The target is a DUF4265 domain-containing protein from Hymenobacteraceae.

Target sequence: MSKNTQGHKIIFRFHSDLFGKEITETLWALEVDASQNLYQIDSIPTFAPLIATEDVVRAEFDAMEEGLLYKETVTPSGNSTIQVIRQNEDTPLLDLRKRFAELGCVSEEVNEDFFVLEVPMNVNYAVVKEVLDELEEQEEVEYAEPSLSDVHREQTGG

Starting minibinder sequence: GFKEANERLERLARKVYKSRDEKDLEELFNAYMAVKKKYGGTRRARVALSKILQIIAYLAALVKQ

Computed backbone of the complex, before any changes:
Amino acid sequence: MSKNTQGHKIIFRFHSDLFGKEITETLWALEVDASQNLYQIDSIPTFAPLIATEDVVRAEFDAMEEGLLYKETVTPSGNSTIQVIRQNEDTPLLDLRKRFAELGCVSEEVNEDFFVLEVPMNVNYAVVKEVLDELEEQEEVEYAEPSLSDVHREQTGG
Amino acid sequence: GFKEANERLERLARKVYKSRDEKDLEELFNAYMAVKKKYGGTRRARVALSKILQIIAYLAALVKQ
């Protein structure tokens, strides 16, 4: 597949029982095969569950959303998505992000206290999780695992 | 117990959703941390609290818009 400069936005829609409505997040994606409605996710999800970068998804135009609506994940990438929220205001967010970059992860800042982390398939999540757990015990962060790949889940026993 | 504590976290989450106020988000996050410290010793509580933290992440993105 040649590199494609066409960026597509994929709308990820899910129902929130807590808020009694559907909520959405829009993710960037690269076209894989438009004739089969296949796209590869190219941004780290902020809050959409069970999605990671480089996942190949099927998305179809939806008239109500006026855009491509996510339907299913066809080929998981093996990458994982972690949400990290700083709880110690004296610790610069960039210092936290650098720790994970040194482990081979990629991150994007959502706000001054919150970043999302891509853990690539070839990075050992047990090592990343050990750092997450250390920071959590030290009351530096709280974190959630909205998408753990099968590979990463096996590395941490669950 | 934990059920009542978790229901309070959900009420605080709904308050943040409506108010879009950073101070309400901070109150929710502080309450989450207190509940986790008190009840987080069991796997069932940690699973439920992980779902609350994912809601907090959504609300954090929403409040900063």

All structures and binding outcomes here are computed predictions, not measurements.

## Trial 1: Q54V/A60T

With Q54V/A60T, predicted binding moves downward. On binder helix 3, Gln54 rests against target Ala144 and Pro146, whereas the shorter valine only grazes target Gln83 and Ala144. Binder Thr60 keeps alanine's backbone hydrogen bond to target Asn111. Lost reach at 54 is a plausible cause, but neither edit is tested alone. The starting design remains the current lead.

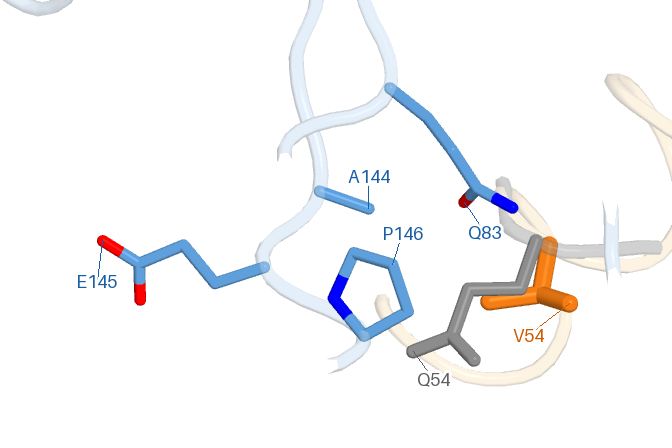
Q54V beside target Gln83, Ala144 and Pro146, with the old side chain gray, the new one orange and target residues blue. Only one of the repeated predictions is pictured each time, with dashes for its possible hydrogen bonds; a bond that most other predictions lack is treated as absent in the text.

## Trial 2: E22I

The expected effect of E22I on affinity is essentially none. Neither glutamate nor isoleucine at this helix 2 position makes a lasting contact with the target, and the edit is not kept.

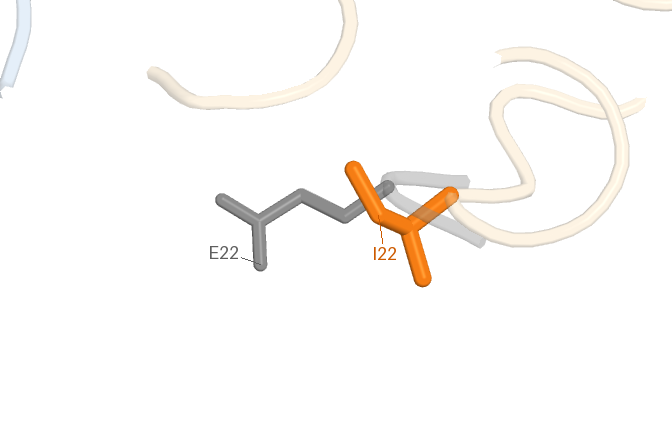
E22I, with no target residue near enough to draw.

## Trial 3: F29Y

Introducing F29Y greatly decreases predicted affinity. Binder Phe29, on helix 2, lies against target Ile85, Gln87 and Glu142. The tyrosine variant cannot be placed reliably on the target, so its contacts are unknown. The added hydroxyl may lack room or a hydrogen-bond partner.

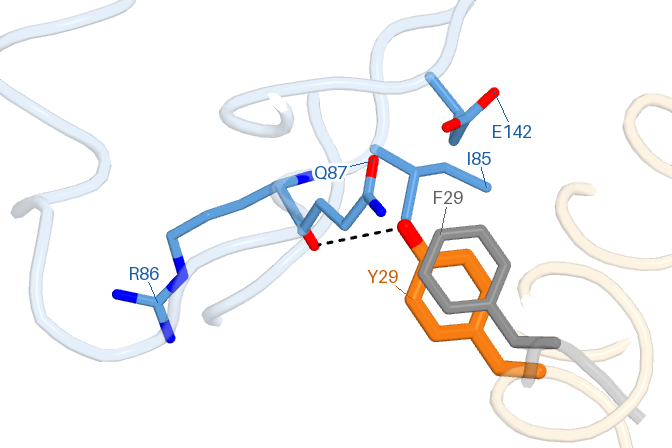
F29Y near target Ile85, Arg86, Gln87 and Glu142.

## Trial 4: L53T

L53T in the binder sharply weakens modelled binding. From helix 3, Leu53 reaches target Ile85, Glu142, Tyr143 and Ala144. No dependable complex emerges with threonine, which is probably too short and polar to cover this patch.

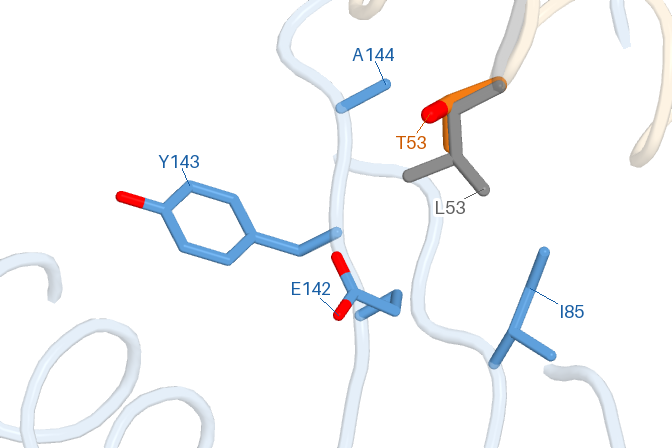
L53T near target Ile85, Glu142, Tyr143 and Ala144.

## Trial 5: L59Q/A61M

With L59Q/A61M, predicted binding falls steeply. On binder helix 3, Leu59 meets target Phe19 and Ala61 meets target Phe47. The variant's placement is uncertain. Glutamine may be too polar for one ring, or methionine too bulky beside the other, but the pair does not separate these explanations.

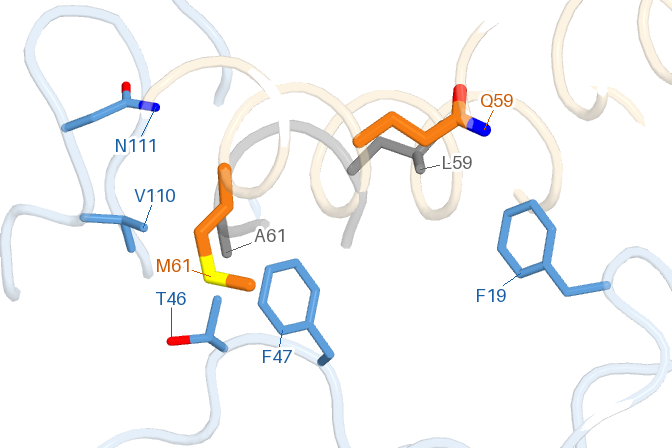
L59Q/A61M with target Phe19, Thr46, Phe47, Val110 and Asn111.

## Trial 6: F29L

For F29L, little effect on affinity is expected. Leucine keeps the contact with target Gln87 but gives up Ile85 and Glu142, and binder Tyr32 loses its hydrogen bond to that glutamate. The contacts do not explain why this costs so little. Set beside F29Y, it suggests that position 29 tolerates a smaller nonpolar group better than an added hydroxyl. Phe29 stays.

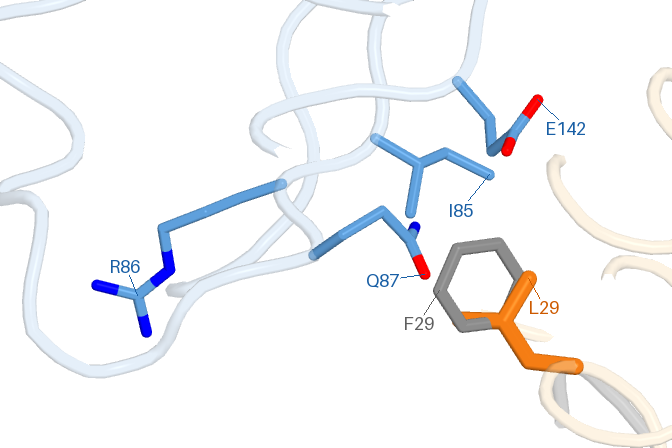
F29L beside target Ile85, Arg86, Gln87 and Glu142.

## Trial 7: M33L

Introducing M33L greatly increases predicted affinity. Both side chains sit against target Gln87 and Glu142, and binder Lys36, a turn along helix 2, now adds close packing to its salt bridge with Glu142. So modest a change does not fully explain the gain. Leucine is less flexible than methionine and may fit the same space at a lower cost in lost motion. M33L enters the current lead.

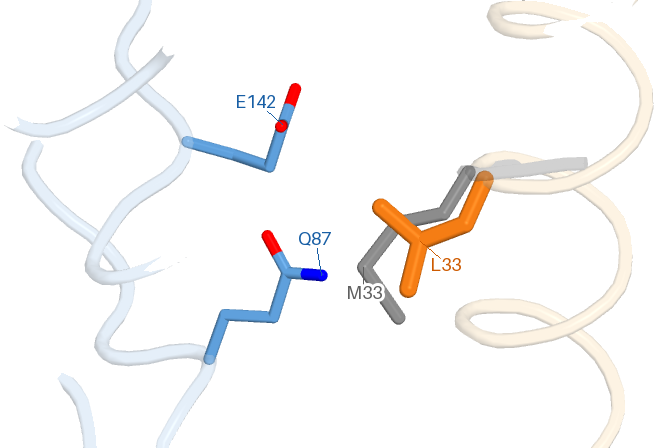
M33L next to target Gln87 and Glu142.

## Trial 8: A13L/Y32K

A13L/Y32K weakens computed binding by a wide margin. On binder helix 1, Ala13 only brushes target Leu18 and Phe19. Leu13 presses against Leu18, while binder Arg14 leaves Phe19 and hydrogen-bonds to the Leu18 backbone. On helix 2, Lys32 replaces tyrosine's hydrogen bond and packing at target Glu142 with a salt bridge. Leucine may shift helix 1, though either edit could be responsible.

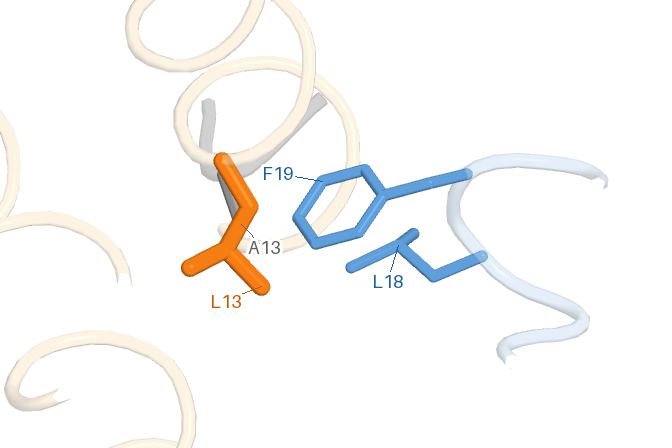
A13L beside target Leu18 and Phe19.

## Trial 9: A13L/K36L

For A13L/K36L, the predicted direction of binding is sharply downward, and no reliable complex is found. Binder Lys36 forms salt bridges with target Glu136 and Glu142, which leucine cannot do. Losing them is probably costly, but A13L is common to this trial and the previous one and may also contribute.

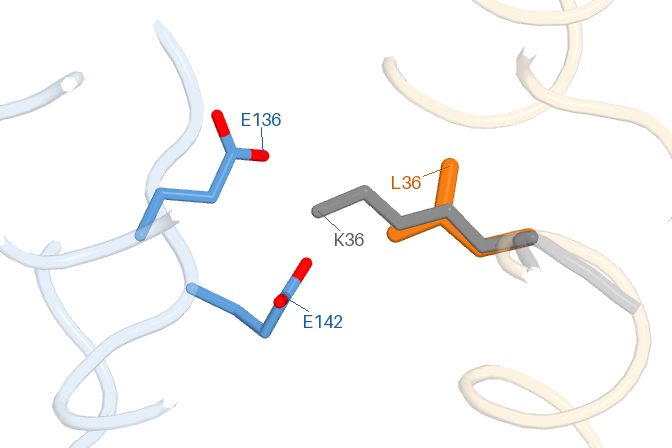
K36L near target Glu136 and Glu142, with the variant laid onto the earlier design's pose.

## Trial 10: A57Y

The expected effect of A57Y on affinity is strongly detrimental. Binder Ala57, on helix 3, fits against target Gln83 and Phe114. Tyrosine keeps both and adds target Phe47, Ile85 and Val116. However, binder Arg14 loses target Phe19, and binder Ala60 loses its backbone hydrogen bond to target Asn111. A large ring can touch more residues while disturbing the surrounding fit, as it may here.

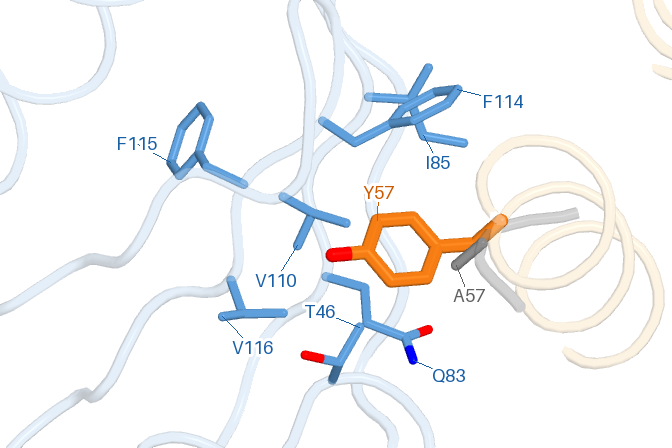
A57Y among target residues including Gln83, Ile85, Phe114 and Val116.

## Trial 11: L53Y/Y58I

Introducing L53Y/Y58I greatly lowers predicted affinity. In the current lead, Leu53 contacts target Ile85, Glu142 and Tyr143, while Tyr58, also on helix 3, spans target Phe19, Ile23 and Phe47. The variant has no trustworthy placement. Crowding at 53 and lost aromatic surface at 58 are both plausible causes.

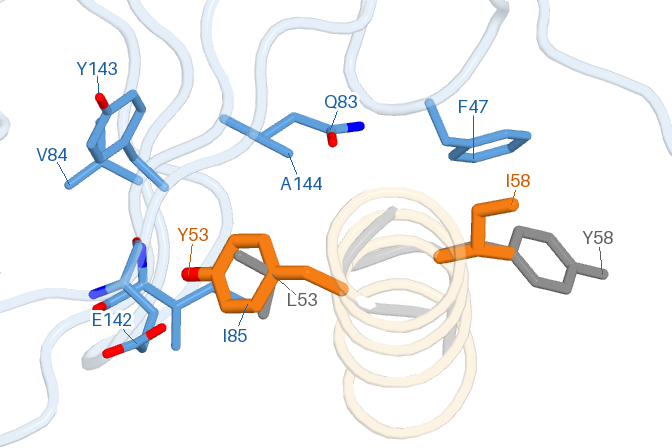
L53Y/Y58I laid onto the earlier design's pose, near target Phe47, Ile85, Glu142 and Tyr143.

## Trial 12: L33M/A61K

L33M/A61K in the binder severely weakens modelled binding. Met33 retains leucine's partners, target Gln87 and Glu142, while Lys61 adds target Thr46 to alanine's contact with Phe47. Undoing M33L could account for the loss by itself, so the effect of lysine remains unresolved.

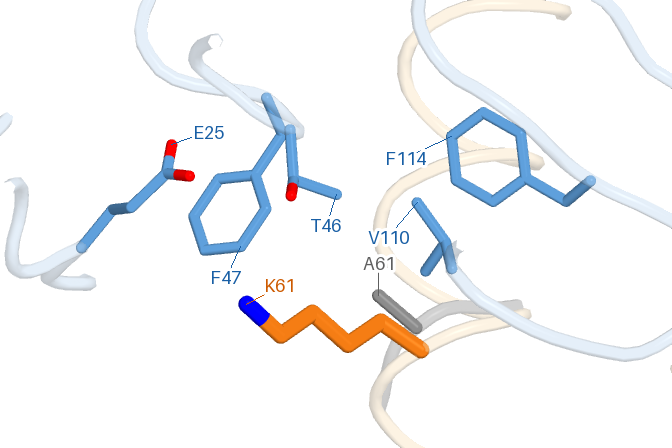
A61K near target Glu25, Thr46, Phe47, Val110 and Phe114.

## Trial 13: A13S/L59H

With A13S/L59H, computed binding drops steeply, and the binder's position becomes uncertain. Binder Ala13 lies at the edge of target Leu18 and Phe19, and binder Leu59 leans on Phe19. Both replacements bring polarity to this greasy loop, a likely mismatch, though neither is isolated.

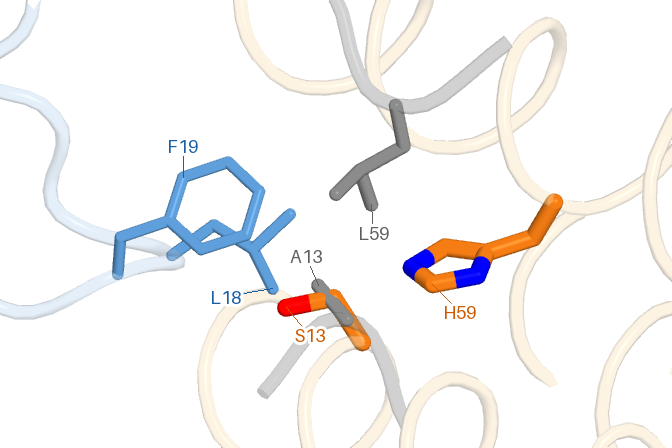
A13S/L59H beside target Leu18 and Phe19.

## Trial 14: Y58N

The predicted effect of Y58N on affinity is highly detrimental. Tyrosine covers target Phe19, Ile23 and Phe47, but asparagine reaches only Phe47. Binder Ile55 also loses target Phe19, and binder Phe29 loses target Gln87. This single edit suggests that the large ring helps seat the wider interface.

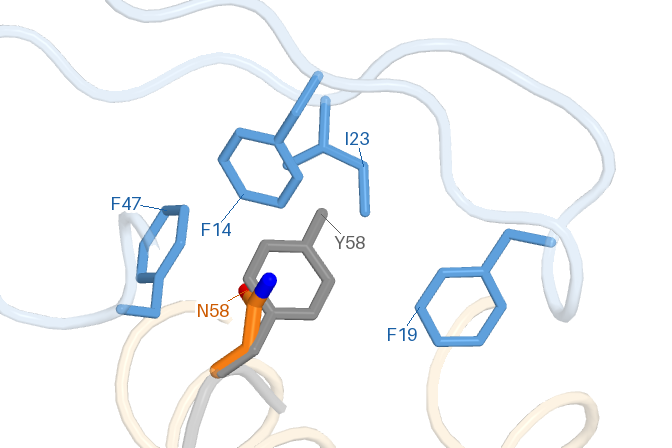
Y58N with target Phe14, Phe19, Ile23 and Phe47.

## Trial 15: Y32N

Introducing Y32N decreases predicted affinity. Binder Tyr32 lies against target Glu142 and hydrogen-bonds to it, whereas Asn32 holds no steady contact. Binder Lys36 also loses its packing against that glutamate. Asparagine can donate a hydrogen bond but is probably too short to deliver one here.

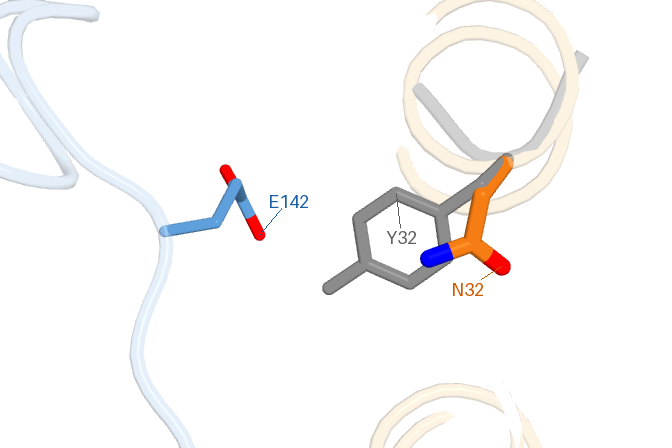
Y32N near target Glu142.

## Trial 16: Y17E

Y17E in the binder strengthens modelled binding. On helix 1, Tyr17 rests against target Phe19 and Lys21. Glutamate keeps the Phe19 contact and forms a salt bridge with Lys21, the likely source of the gain. Binder Ala13 settles onto target Phe19, and binder Ala60 trades its hydrogen bond to target Asn111 for contact with Phe114. One possible cost is that binder Arg20 now sits near the like-charged target Lys21. Y17E joins M33L in the current lead.

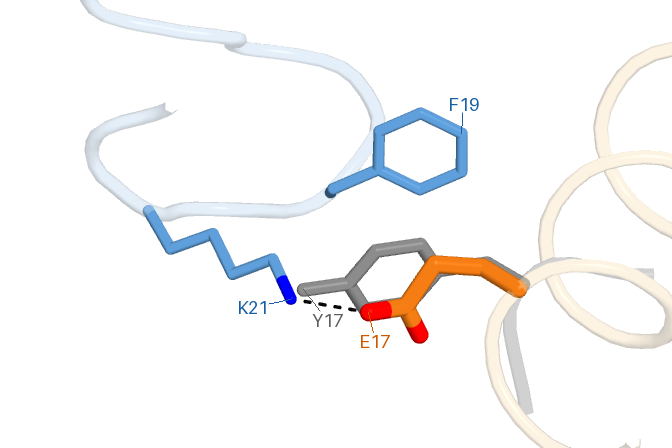
Y17E beside target Phe19 and Lys21.

## Trial 17: K18A

With K18A, predicted binding stays about level. Although next to Glu17 on helix 1, binder position 18 makes no persistent target contact as either lysine or alanine. The edit is not carried forward.

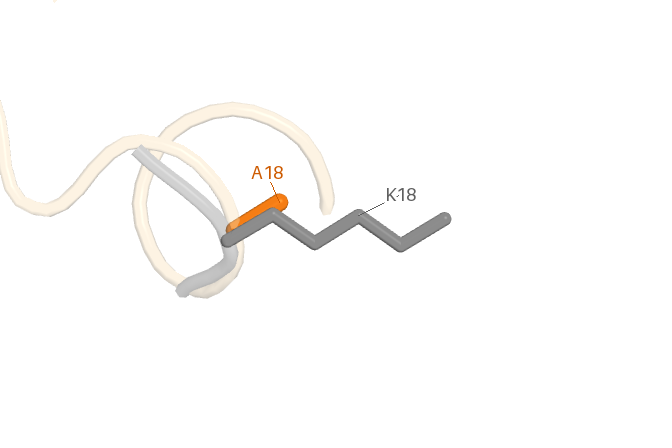
K18A, with no target residue close enough to show.

## Trial 18: L33E

The expected effect of L33E on affinity is detrimental. Glutamate keeps leucine's contact with target Gln87 and adds a hydrogen bond to it, but puts a negative charge near target Glu142. That residue loses its hydrogen bond from binder Tyr32 and its packing with binder Lys36. New salt bridges, from binder Lys37 and Lys64 to target Glu139 and Glu112 respectively, apparently fail to compensate. Leu33 stays.

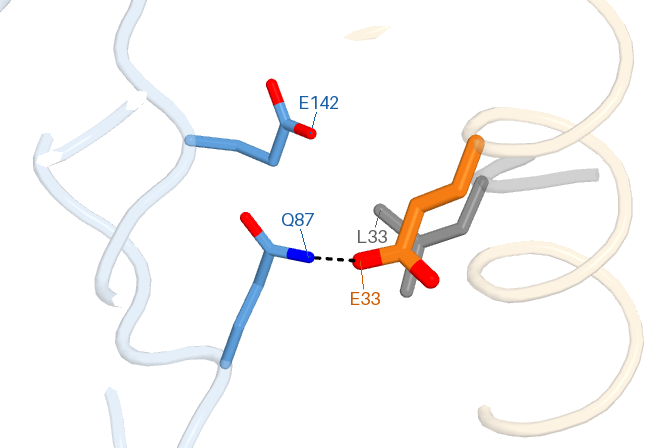
L33E next to target Gln87 and Glu142.

## Trial 19: E26K/Y32K

Introducing E26K/Y32K increases predicted affinity. On binder helix 2, Glu26 sits near the like-charged target Glu89, and lysine removes that mismatch while making only glancing contact. Binder Lys32 exchanges tyrosine's hydrogen bond and packing at target Glu142 for a salt bridge. Both suit an acidic surface, so neither can take sole credit. Since Y32K is tolerated here, A13L becomes the likelier culprit in trial 8, although the backgrounds differ. E26K/Y32K enters the current lead.

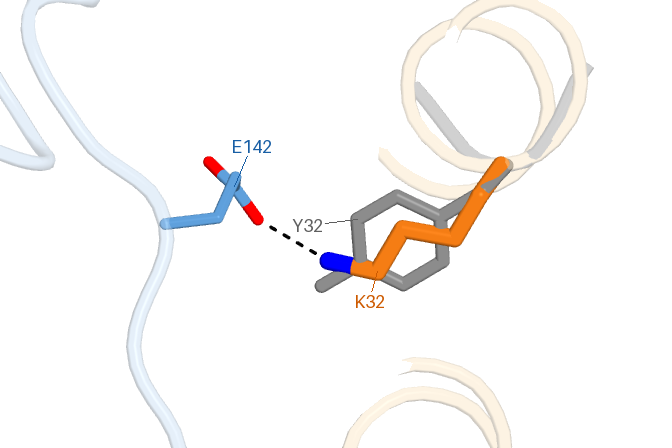
Y32K beside target Glu142.

## What the target wants

The best design overall carries Y17E/E26K/Y32K/M33L and is predicted to bind far better than the start, with a confidently modelled interface.

Final sequence: GFKEANERLERLARKVEKSRDEKDLKELFNAKLAVKKKYGGTRRARVALSKILQIIAYLAALVKQ

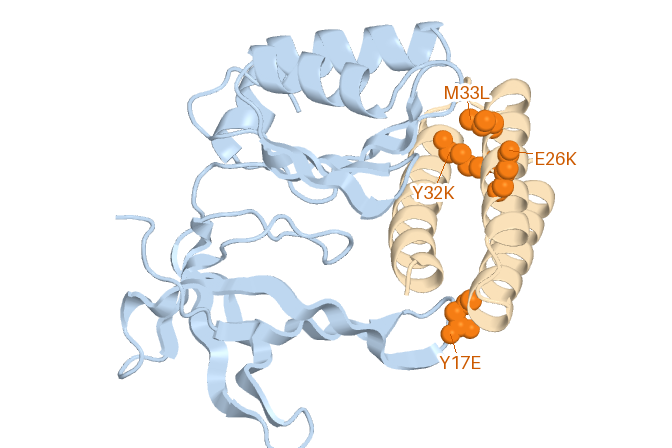
The whole final complex, with the target pale blue, the binder pale orange and side chains that differ from the start as orange spheres.

The predictions favor a largely nonpolar helix 3 at the center of the interface. Binder Leu53 covers the patch around target Ile85 and Tyr143, the large ring of binder Tyr58 spans target Phe19, Ile23 and Phe47, and a small residue at binder position 57 fits against target Gln83 and Phe114. Keeping binder Gln54, Leu59 and Ala61 is prudent, though they are changed only in paired edits.

On helix 2, they favor leucine at 33 and phenylalanine or leucine at 29, flanked by positive charge. Binder Lys26 faces target Glu89, binder Lys32 pairs with target Glu142, and binder Lys36 bridges target Glu136 and Glu142. On helix 1, they favor glutamate at 17 opposite target Lys21 and, less certainly, alanine at 13.

The changes to avoid, as modelled, are tyrosine at binder position 29 or 57, short polar side chains at 32, 53 or 58, and negative charge beside target Glu142. Added polarity near target Leu18 and Phe19 is also suspect. Throughout, the predictions favor matching size and charge over simply adding contacts.